# Antibody Fv variants against divalent-cation tolerance protein CutA

Target, divalent-cation tolerance protein CutA: MGDTGAAADATVVDEGAEVVTVLMTAPGAGAAAEVVGQLVEERLVACGNILPGAVSIYRWEGEVHRDDESVVILKTTRRLLSRVLARAEQLHPYDVPELLVHEVADGAGAYLDWVRRECRPGAGA

Starting Fv, numbered sequentially along each chain: VH: QVQLVQSGAEVKKPGSSVKVSCKASGYTYTLGYFEWVRQAPGQGLEWMGIINSNNGNTDYNQRFKGRVTITADESTSTAYMELSSLRSEDTAVYYCARAKGRRKYILGLWGQGTLVTVSS VL: DIVMTQTPLSLSVTPGQPASISCRSSQSVLGLGGTNNLHWYLQKPGQSPQLLIYEGTKRFSGVPDRFSGSGSGTDFTLKISRVEAEDVGVYYCMQTFQFPHTFGQGTKLEIK

Folding the sequences together gives this model.
């Protein structure tokens, strides 16, 4: 059996279970719903809030644009983050989509637990 | 003014390979998706494949499986399509294309086309 | 693969008269958010293709308003309200719903 060491140390924090948010923009609520819906279906995110009515001002291909967009807040876990970013990019209608990760400093325990439970992709998904 | 400029026409023998370049210029941002489409003489458009130049991911039309390789060079803003084991039916004009705007797959910008002639 | 079927494959139109081109996909190209992943291109003689209509109904920048697109899901139509000499060429529909992206066979438009 050797020294396989510290059996489950009660103080060990599973950083992969940390809840994170991803800020995303999309060219309207319909496009946002396609991306969010698929990510939820694949259980890569627990949810995505779609906030319509953003006005975006930006430079692209040498010109300044003004567009109506929707802002999305995705909720997932640290463990799934790289998969979420890759899948969202694949699904997103934009060539270079906005996908910005934010740490969650704290939250209501039951809500955070719900996010962790729902973010379980794989066989039974 | 955004442009896609392709390499010049080529004459190739059967069994050889060809590599066509597509240089994007006039962009302040040149990364993104490049798609390749060919057109045999008197025929319609045939999609060959795509590269996401941001991460190098590709997807190919299964019809060309094993013969087509699409790459991109960020430092030169150039995409490449290589077709190997050429046959006479590969004689075609080869186009690169990409979005003009932020939406991928909506091909608003096309290169001038590159004629590849395969003959013995 | 999604097969795109255009009809007619050729048409001759008197200048000033309307033209209509149909495109049917073997499966729906309608996205979950209501976006049709269907686009129309014109290839004028000796030129590269140029985008006319995207997402089924939206006119690309610089395209005259005599061009319009309609339809959804599997059945799409491109209409030219008054054909002009500059409209001659081959029209293609293209789906981008899934890989491989696929084109219709093309519709050759000529002036008679």
């Amino acid at each position: 059996m050797g020294d396989t060491g510290a059996a489950a140390d009660a103080t060990v924090v599973d950083e992969g279970a940390e809840v994170v948010t991803v800020l995303m923009t999309a060219p309207g609520a319909g496009a946002a719903a396609e991306v969010v819906g698929q990510l939820v279906e694949e259980r890569l995110v627990a949810c995505g809030n779609i906030l319509p009515g953003a006005v975006s001002i930006y430079r692209w291909e040498g010109e300044v644009h003004r567009d109506d967009e929707s802002v999305v807040i995705l909720k997932t876990t640290r463990r799934l983050l790289s998969r979420v970013l890759a899948r969202a990019e694949q699904l997103h209608p934009y060539d270079v989509p906005e996908l910005l990760v934010h740490e969650v400093a704290d939250g209501a325990g039951a809500y955070l637990d719900w996010v962790r439970r729902e973010c379980r992709p794989g066989a039974g998904a | 003014q955004v442009q896609l400029v392709q390499s010049g026409a080529e004459v190739k023998k059967p069994g050889s390979s060809v590599k066509v370049s597509c240089k994007a210029s006039g962009y302040t941002y040149t990364l993104g998706y490049f798609e390749w489409v060919r057109q045999a003489p008197g025929q319609g458009l045939e999609w060959m494949g795509i590269i996401n130049s941001n991460n190098g991911n590709t997807d190919y039309n299964q019809r060309f499986k094993g013969r087509v390789t699409i790459t991109a060079d960020e430092s030169t803003s150039t995409a490449y399509m290589e077709l190997s084991s050429l046959r006479s039916e590969d004689t075609a004009v080869y186009y690169c294309a990409r979005a003009k705007g932020r939406r991928k797959y909506i091909l608003g910008l096309w290169g001038q086309g590159t004629l590849v002639t395969v003959s013995s | 693969d999604i097969v795109m079927t255009q009809t007619p494959l050729s048409l001759s139109v008197t200048p000033g008269q309307p033209a209509s081109i149909s495109c049917r996909s073997s499966q729906s190209v309608l996205g979950l958010g209501g976006t049709n992943n269907l686009h129309w291109y014109l290839q004028k003689p000796g030129q590269s293709p140029q985008l006319l209509i995207y997402e089924g109904t939206k006119r690309f920048s610089g395209v005259p308003d005599r061009f319009s697109g309609s339809g959804s899901g599997t059945d799409f139509t491109l209409k030219i309200s008054r054909v002009e000499a500059e409209d001659v060429g081959v029209y293609y529909c293209m789906q981008t719903f899934q890989f491989p992206h696929t084109f219709g066979q093309g519709t050759k438009l000529e002036i008679k």

All structures and binding outcomes below are predictions from a modeled interface, not measurements.

(1) Should the starting Fv carry heavy-chain G101I/K104V, its predicted affinity falls sharply. In the starting design, heavy-chain Gly101 hydrogen-bonds through its backbone to target Trp60. Heavy-chain Lys104 bonds to the backbone of target Glu89, Gln90, His92 and Pro93 and lies against Pro93 and Tyr94. Valine lacks lysine's reach and amino group, and isoleucine may strain the CDR-H3 loop, but the variant has no reliable pose to confirm either cause.

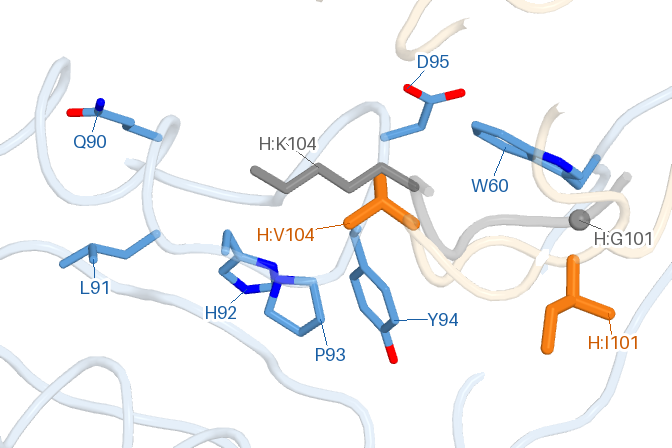
Heavy-chain G101I/K104V near target Trp60 and Gln90 to Asp95, with old side chains gray, new ones orange and target residues blue. Each close-up shows one of several predicted models, with close polar atoms joined by dashes; only those that persist from model to model count as bonds in the text.

(2) With the starting design still the incumbent, heavy-chain R102M/K104L greatly lowers predicted affinity. Heavy-chain Arg102 rests against target Tyr58, Trp60 and Tyr94, forms a salt bridge with Glu69 and shares a backbone hydrogen bond with Asp95. Arginine suits such a site, offering a flat group to the rings and a charge to the acid. The new contacts are uncertain, but both swaps replace a charged hydrogen-bond donor with a nonpolar side chain.

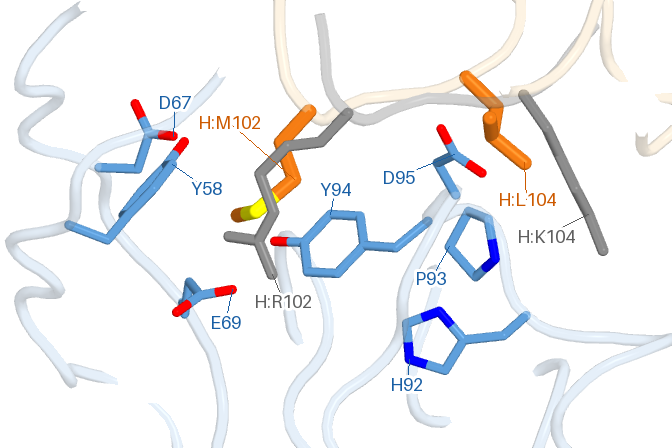
Heavy-chain R102M/K104L with target Tyr58, Glu69 and His92 to Asp95.

(3) According to the model, heavy-chain G32R/R102S likely diminishes binding severely. Serine is probably too short to replace heavy-chain Arg102 among the target's aromatic rings. Heavy-chain Gly32 only grazes target Asp95, and without a dependable pose it is unclear whether arginine there pairs with the acid or crowds it.

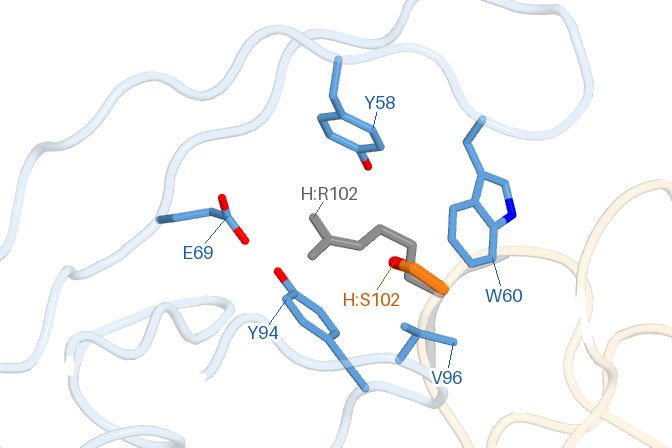
Heavy-chain R102S with target Tyr58, Trp60, Glu69 and Tyr94.

(4) Our model suggests that heavy-chain R102V with light-chain G34H strongly hinders recognition of the target. Short, neutral valine cannot reproduce the salt bridge to target Glu69, while histidine adds bulk where light-chain Gly34 skims target Glu34. The heavy-chain swap has more to lose, although the complex is too uncertain to apportion the effect.

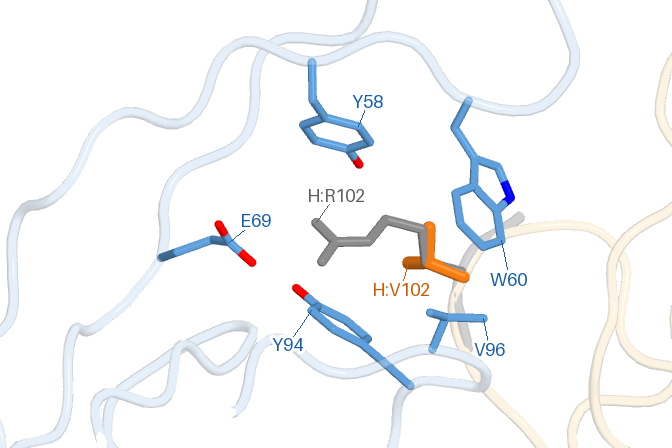
Heavy-chain R102V with target Tyr58, Trp60, Glu69 and Tyr94.

(5) Following heavy-chain G101Y and light-chain L32D, the complex is predicted to be less stable. Tyrosine may disturb the backbone shape that lets heavy-chain Gly101 bond to target Trp60. Light-chain Leu32 leans on target Glu34 and bonds to it through the backbone, and aspartate offers less packing surface there. No trustworthy pose is available to check these inferences.

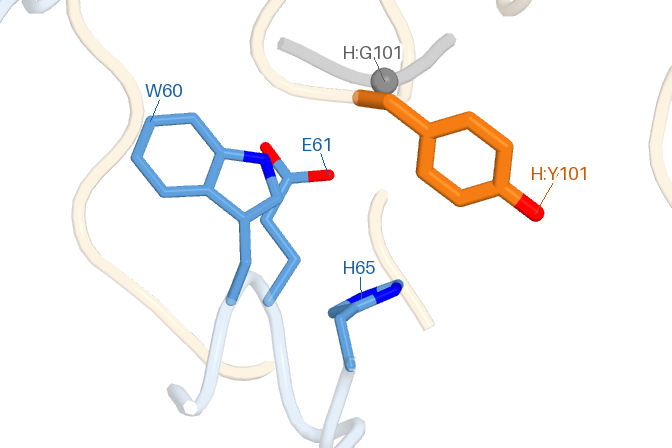
Heavy-chain G101Y with target Trp60, Glu61 and His65.

(6) Should the binder carry heavy-chain Y29L/R102M, its affinity is expected to fall. Heavy-chain Tyr29 and Arg102 both contact target Trp60, and their replacements cannot be placed reliably. The drop is smaller than in variant 2, which shares R102M, suggesting that leucine costs less at heavy-chain position 29 than at 104.

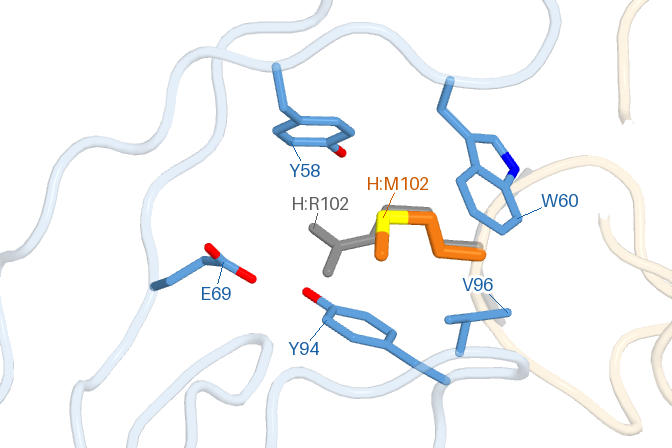
Heavy-chain R102M with target Tyr58, Trp60, Glu69 and Tyr94.

(7) With the incumbent as the baseline, light-chain L32N/G34K lowers predicted affinity. Asparagine may give up leucine's packing against target Glu34. Lysine could in principle pair with that acid, which the original glycine hardly contacts, but it may also constrain CDR-L1. The binding geometry is unresolved, so the cause remains open.

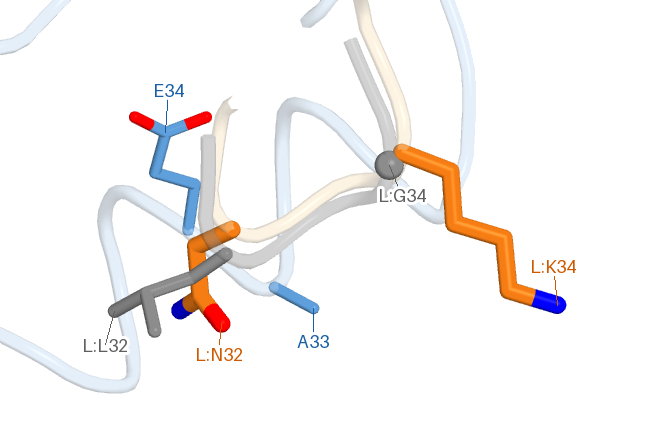
Light-chain L32N/G34K with target Ala33 and Glu34.

(8) From what the model says, heavy-chain T28L/N54R likely enhances binding. Both original residues make only glancing contact. Heavy-chain Leu28 now packs against target Glu61, while heavy-chain Arg54 engages target Asp95 through packing, a salt bridge and a hydrogen bond to its backbone. These longer side chains apparently outweigh the loss of the bridge from heavy-chain Arg98 to Asp95, though neither is tested alone. This variant becomes the incumbent.

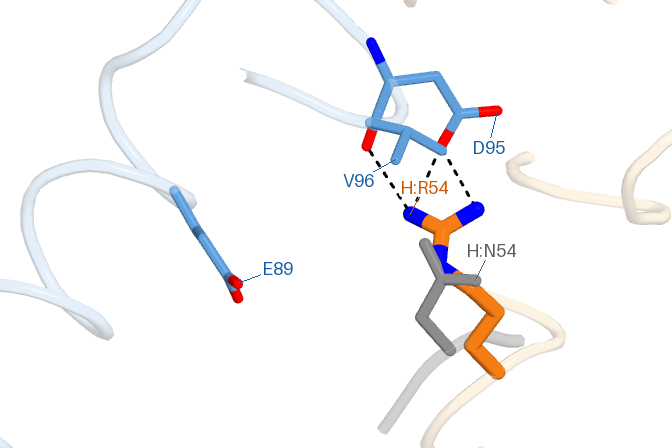
Heavy-chain N54R with target Glu89, Asp95 and Val96.

(9) Our model suggests that heavy-chain R102Y with light-chain G33W greatly hinders recognition. Tyrosine might suit the target's aromatic cluster, but it cannot supply arginine's charge to target Glu69. Tryptophan may be too large where light-chain Gly33 brushes the target helix at Gly30, Ala31 and Glu34. Neither new side chain can be positioned with confidence.

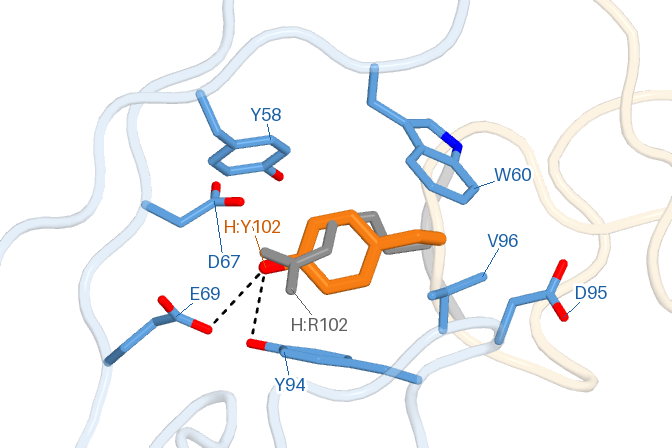
Heavy-chain R102Y with target Tyr58, Trp60, Glu69 and Tyr94.

(10) Following heavy-chain Y29N and light-chain G33L, the modeled complex is far less stable. Asparagine removes the ring that heavy-chain Tyr29 sets against target Trp60, and leucine again adds bulk beside the target helix. Lost packing and crowding are both plausible, but the variant gives no dependable structure of its own.

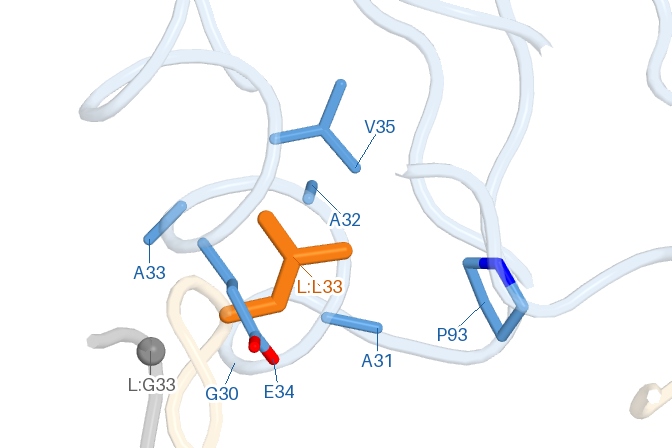
Light-chain G33L, superposed on the incumbent's pose, with target Gly30 to Val35 and Pro93.

(11) Should the binder carry heavy-chain G32N and light-chain L32K, its predicted affinity holds roughly steady. Heavy-chain Asn32 turns a marginal contact with target Asp95 into packing and hydrogen bonds, and heavy-chain Leu31 gains contact with target Trp60. Light-chain Lys32 retains leucine's packing on target Glu34 and adds a backbone hydrogen bond, but no salt bridge. Meanwhile, heavy-chain Leu28 loses its packing on target Glu61, and heavy-chain Arg54 keeps only its salt bridge to Asp95. Gains and losses appear to cancel, and the incumbent stays.

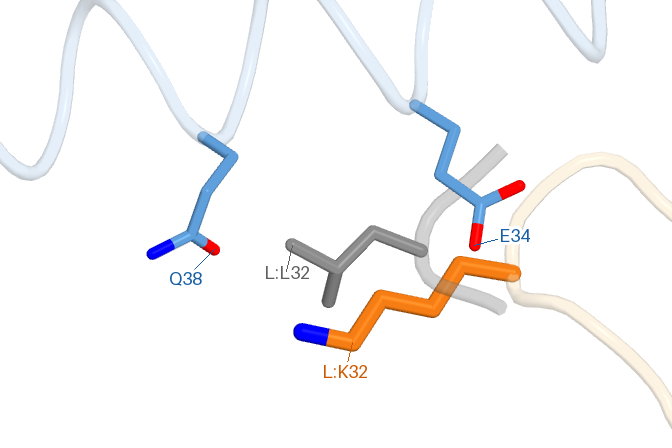
Light-chain L32K with target Glu34 and Gln38.

(12) Relative to the incumbent, heavy-chain A99E with light-chain G31S raises predicted affinity. Heavy-chain Ala99 has no consistent target contact, whereas Glu99 packs against target Asp95 despite their like charges. Light-chain Ser31, like the glycine before it, only grazes target Glu34, and heavy-chain Gly101 gains a backbone hydrogen bond to target Glu61. The added contacts may outweigh the repulsion, though they explain the result only partly. Both swaps are carried forward.

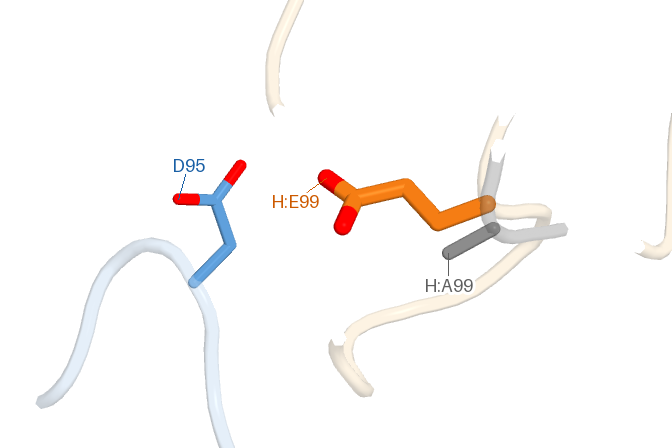
Heavy-chain A99E with target Asp95.

(13) According to the model, heavy-chain E99R with light-chain L32E likely enhances binding. Heavy-chain Arg99 keeps the packing on target Asp95 and replaces repulsion with salt bridges to Asp95 and Glu61. Heavy-chain Val2 and Tyr29 also gain contact with Glu61, and the backbone of heavy-chain Tyr33 bonds to Asp95. Heavy-chain Tyr27 loses its packing on target Gly62, and heavy-chain Gly101 its bond to Glu61. Light-chain Glu32 packs against target Glu34, which leucine scarcely reaches in the incumbent, but brings like charges together. The charge reversal is the easier explanation, although no variant isolates it. This variant becomes the incumbent.

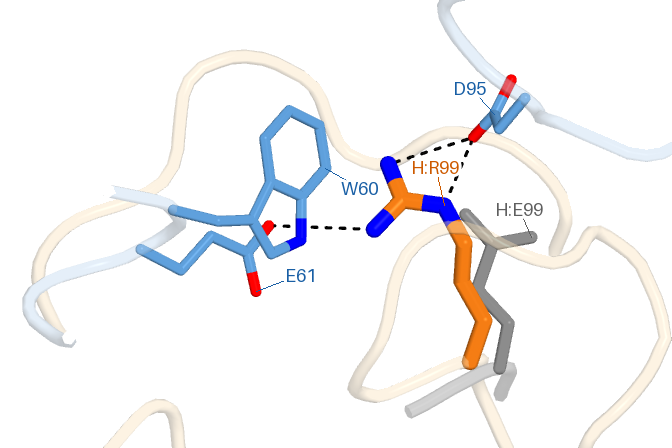
Heavy-chain E99R with target Trp60, Glu61 and Asp95.

(14) Our model suggests that heavy-chain Y29I/R99L has little effect on recognition. Heavy-chain Ile29 keeps tyrosine's contact with target Trp60 but not Glu61, and heavy-chain Leu99 packs against target Asp95 without either salt bridge. Heavy-chain Gly101 regains its bond to Glu61, while the contacts just gained by heavy-chain Val2 and Tyr33 disappear. Since glutamate, arginine and leucine all reach Asp95, filling that space may matter more than forming salt bridges. The incumbent is retained.

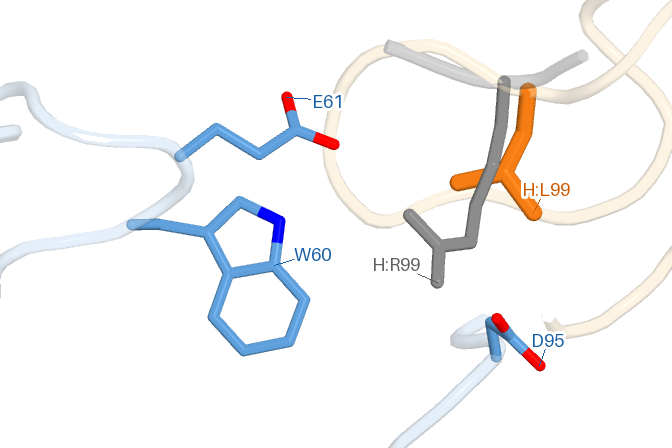
Heavy-chain R99L with target Trp60, Glu61 and Asp95.

The best design overall is variant 13, which differs from the start by heavy-chain T28L/N54R/A99R and light-chain G31S/L32E. It is predicted to bind far better than the start, with moderate confidence in the modeled interface.

Final Fv: VH: QVQLVQSGAEVKKPGSSVKVSCKASGYLYTLGYFEWVRQAPGQGLEWMGIINSRNGNTDYNQRFKGRVTITADESTSTAYMELSSLRSEDTAVYYCARRKGRRKYILGLWGQGTLVTVSS VL: DIVMTQTPLSLSVTPGQPASISCRSSQSVLSEGGTNNLHWYLQKPGQSPQLLIYEGTKRFSGVPDRFSGSGSGTDFTLKISRVEAEDVGVYYCMQTFQFPHTFGQGTKLEIK

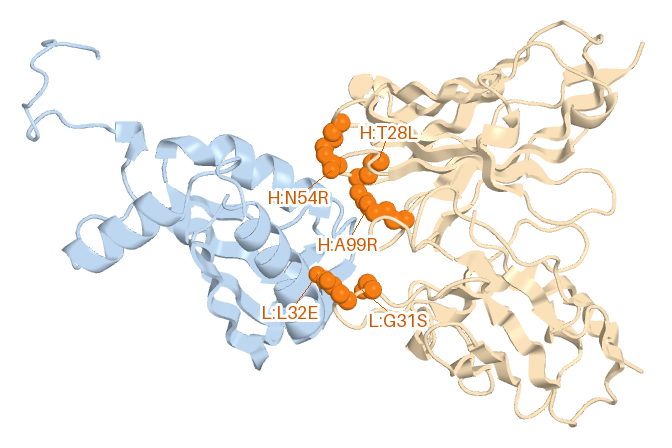
The whole final complex, with the target pale blue, the binder pale orange and side chains that differ from the start as orange spheres.

The predictions favor a binder anchored by long, basic CDR-H3 side chains: heavy-chain Arg102 for target Tyr58, Trp60, Tyr94 and Glu69, and heavy-chain Lys104 for the target backbone around Glu89 to Pro93. Between them, heavy-chain Arg103, which is never varied, rests on target Pro27 and Tyr94. Around target Glu61 and Asp95, the predictions favor greater reach from the heavy chain, with Leu28 and Arg54 as a pair and arginine, or perhaps leucine, at position 99. Target Trp60 appears to suit a bulky partner such as tyrosine or isoleucine at heavy-chain position 29. Target Glu34 shows no clear charge preference, accepting leucine, lysine or glutamate at light-chain position 32.

The predictions disfavor replacing heavy-chain Arg102 or Lys104, adding bulk at heavy-chain Gly101 or light-chain Gly33 and Gly34, and placing short polar residues at heavy-chain position 29 or light-chain position 32. Because every variant combines two swaps, each of these preferences remains an inference.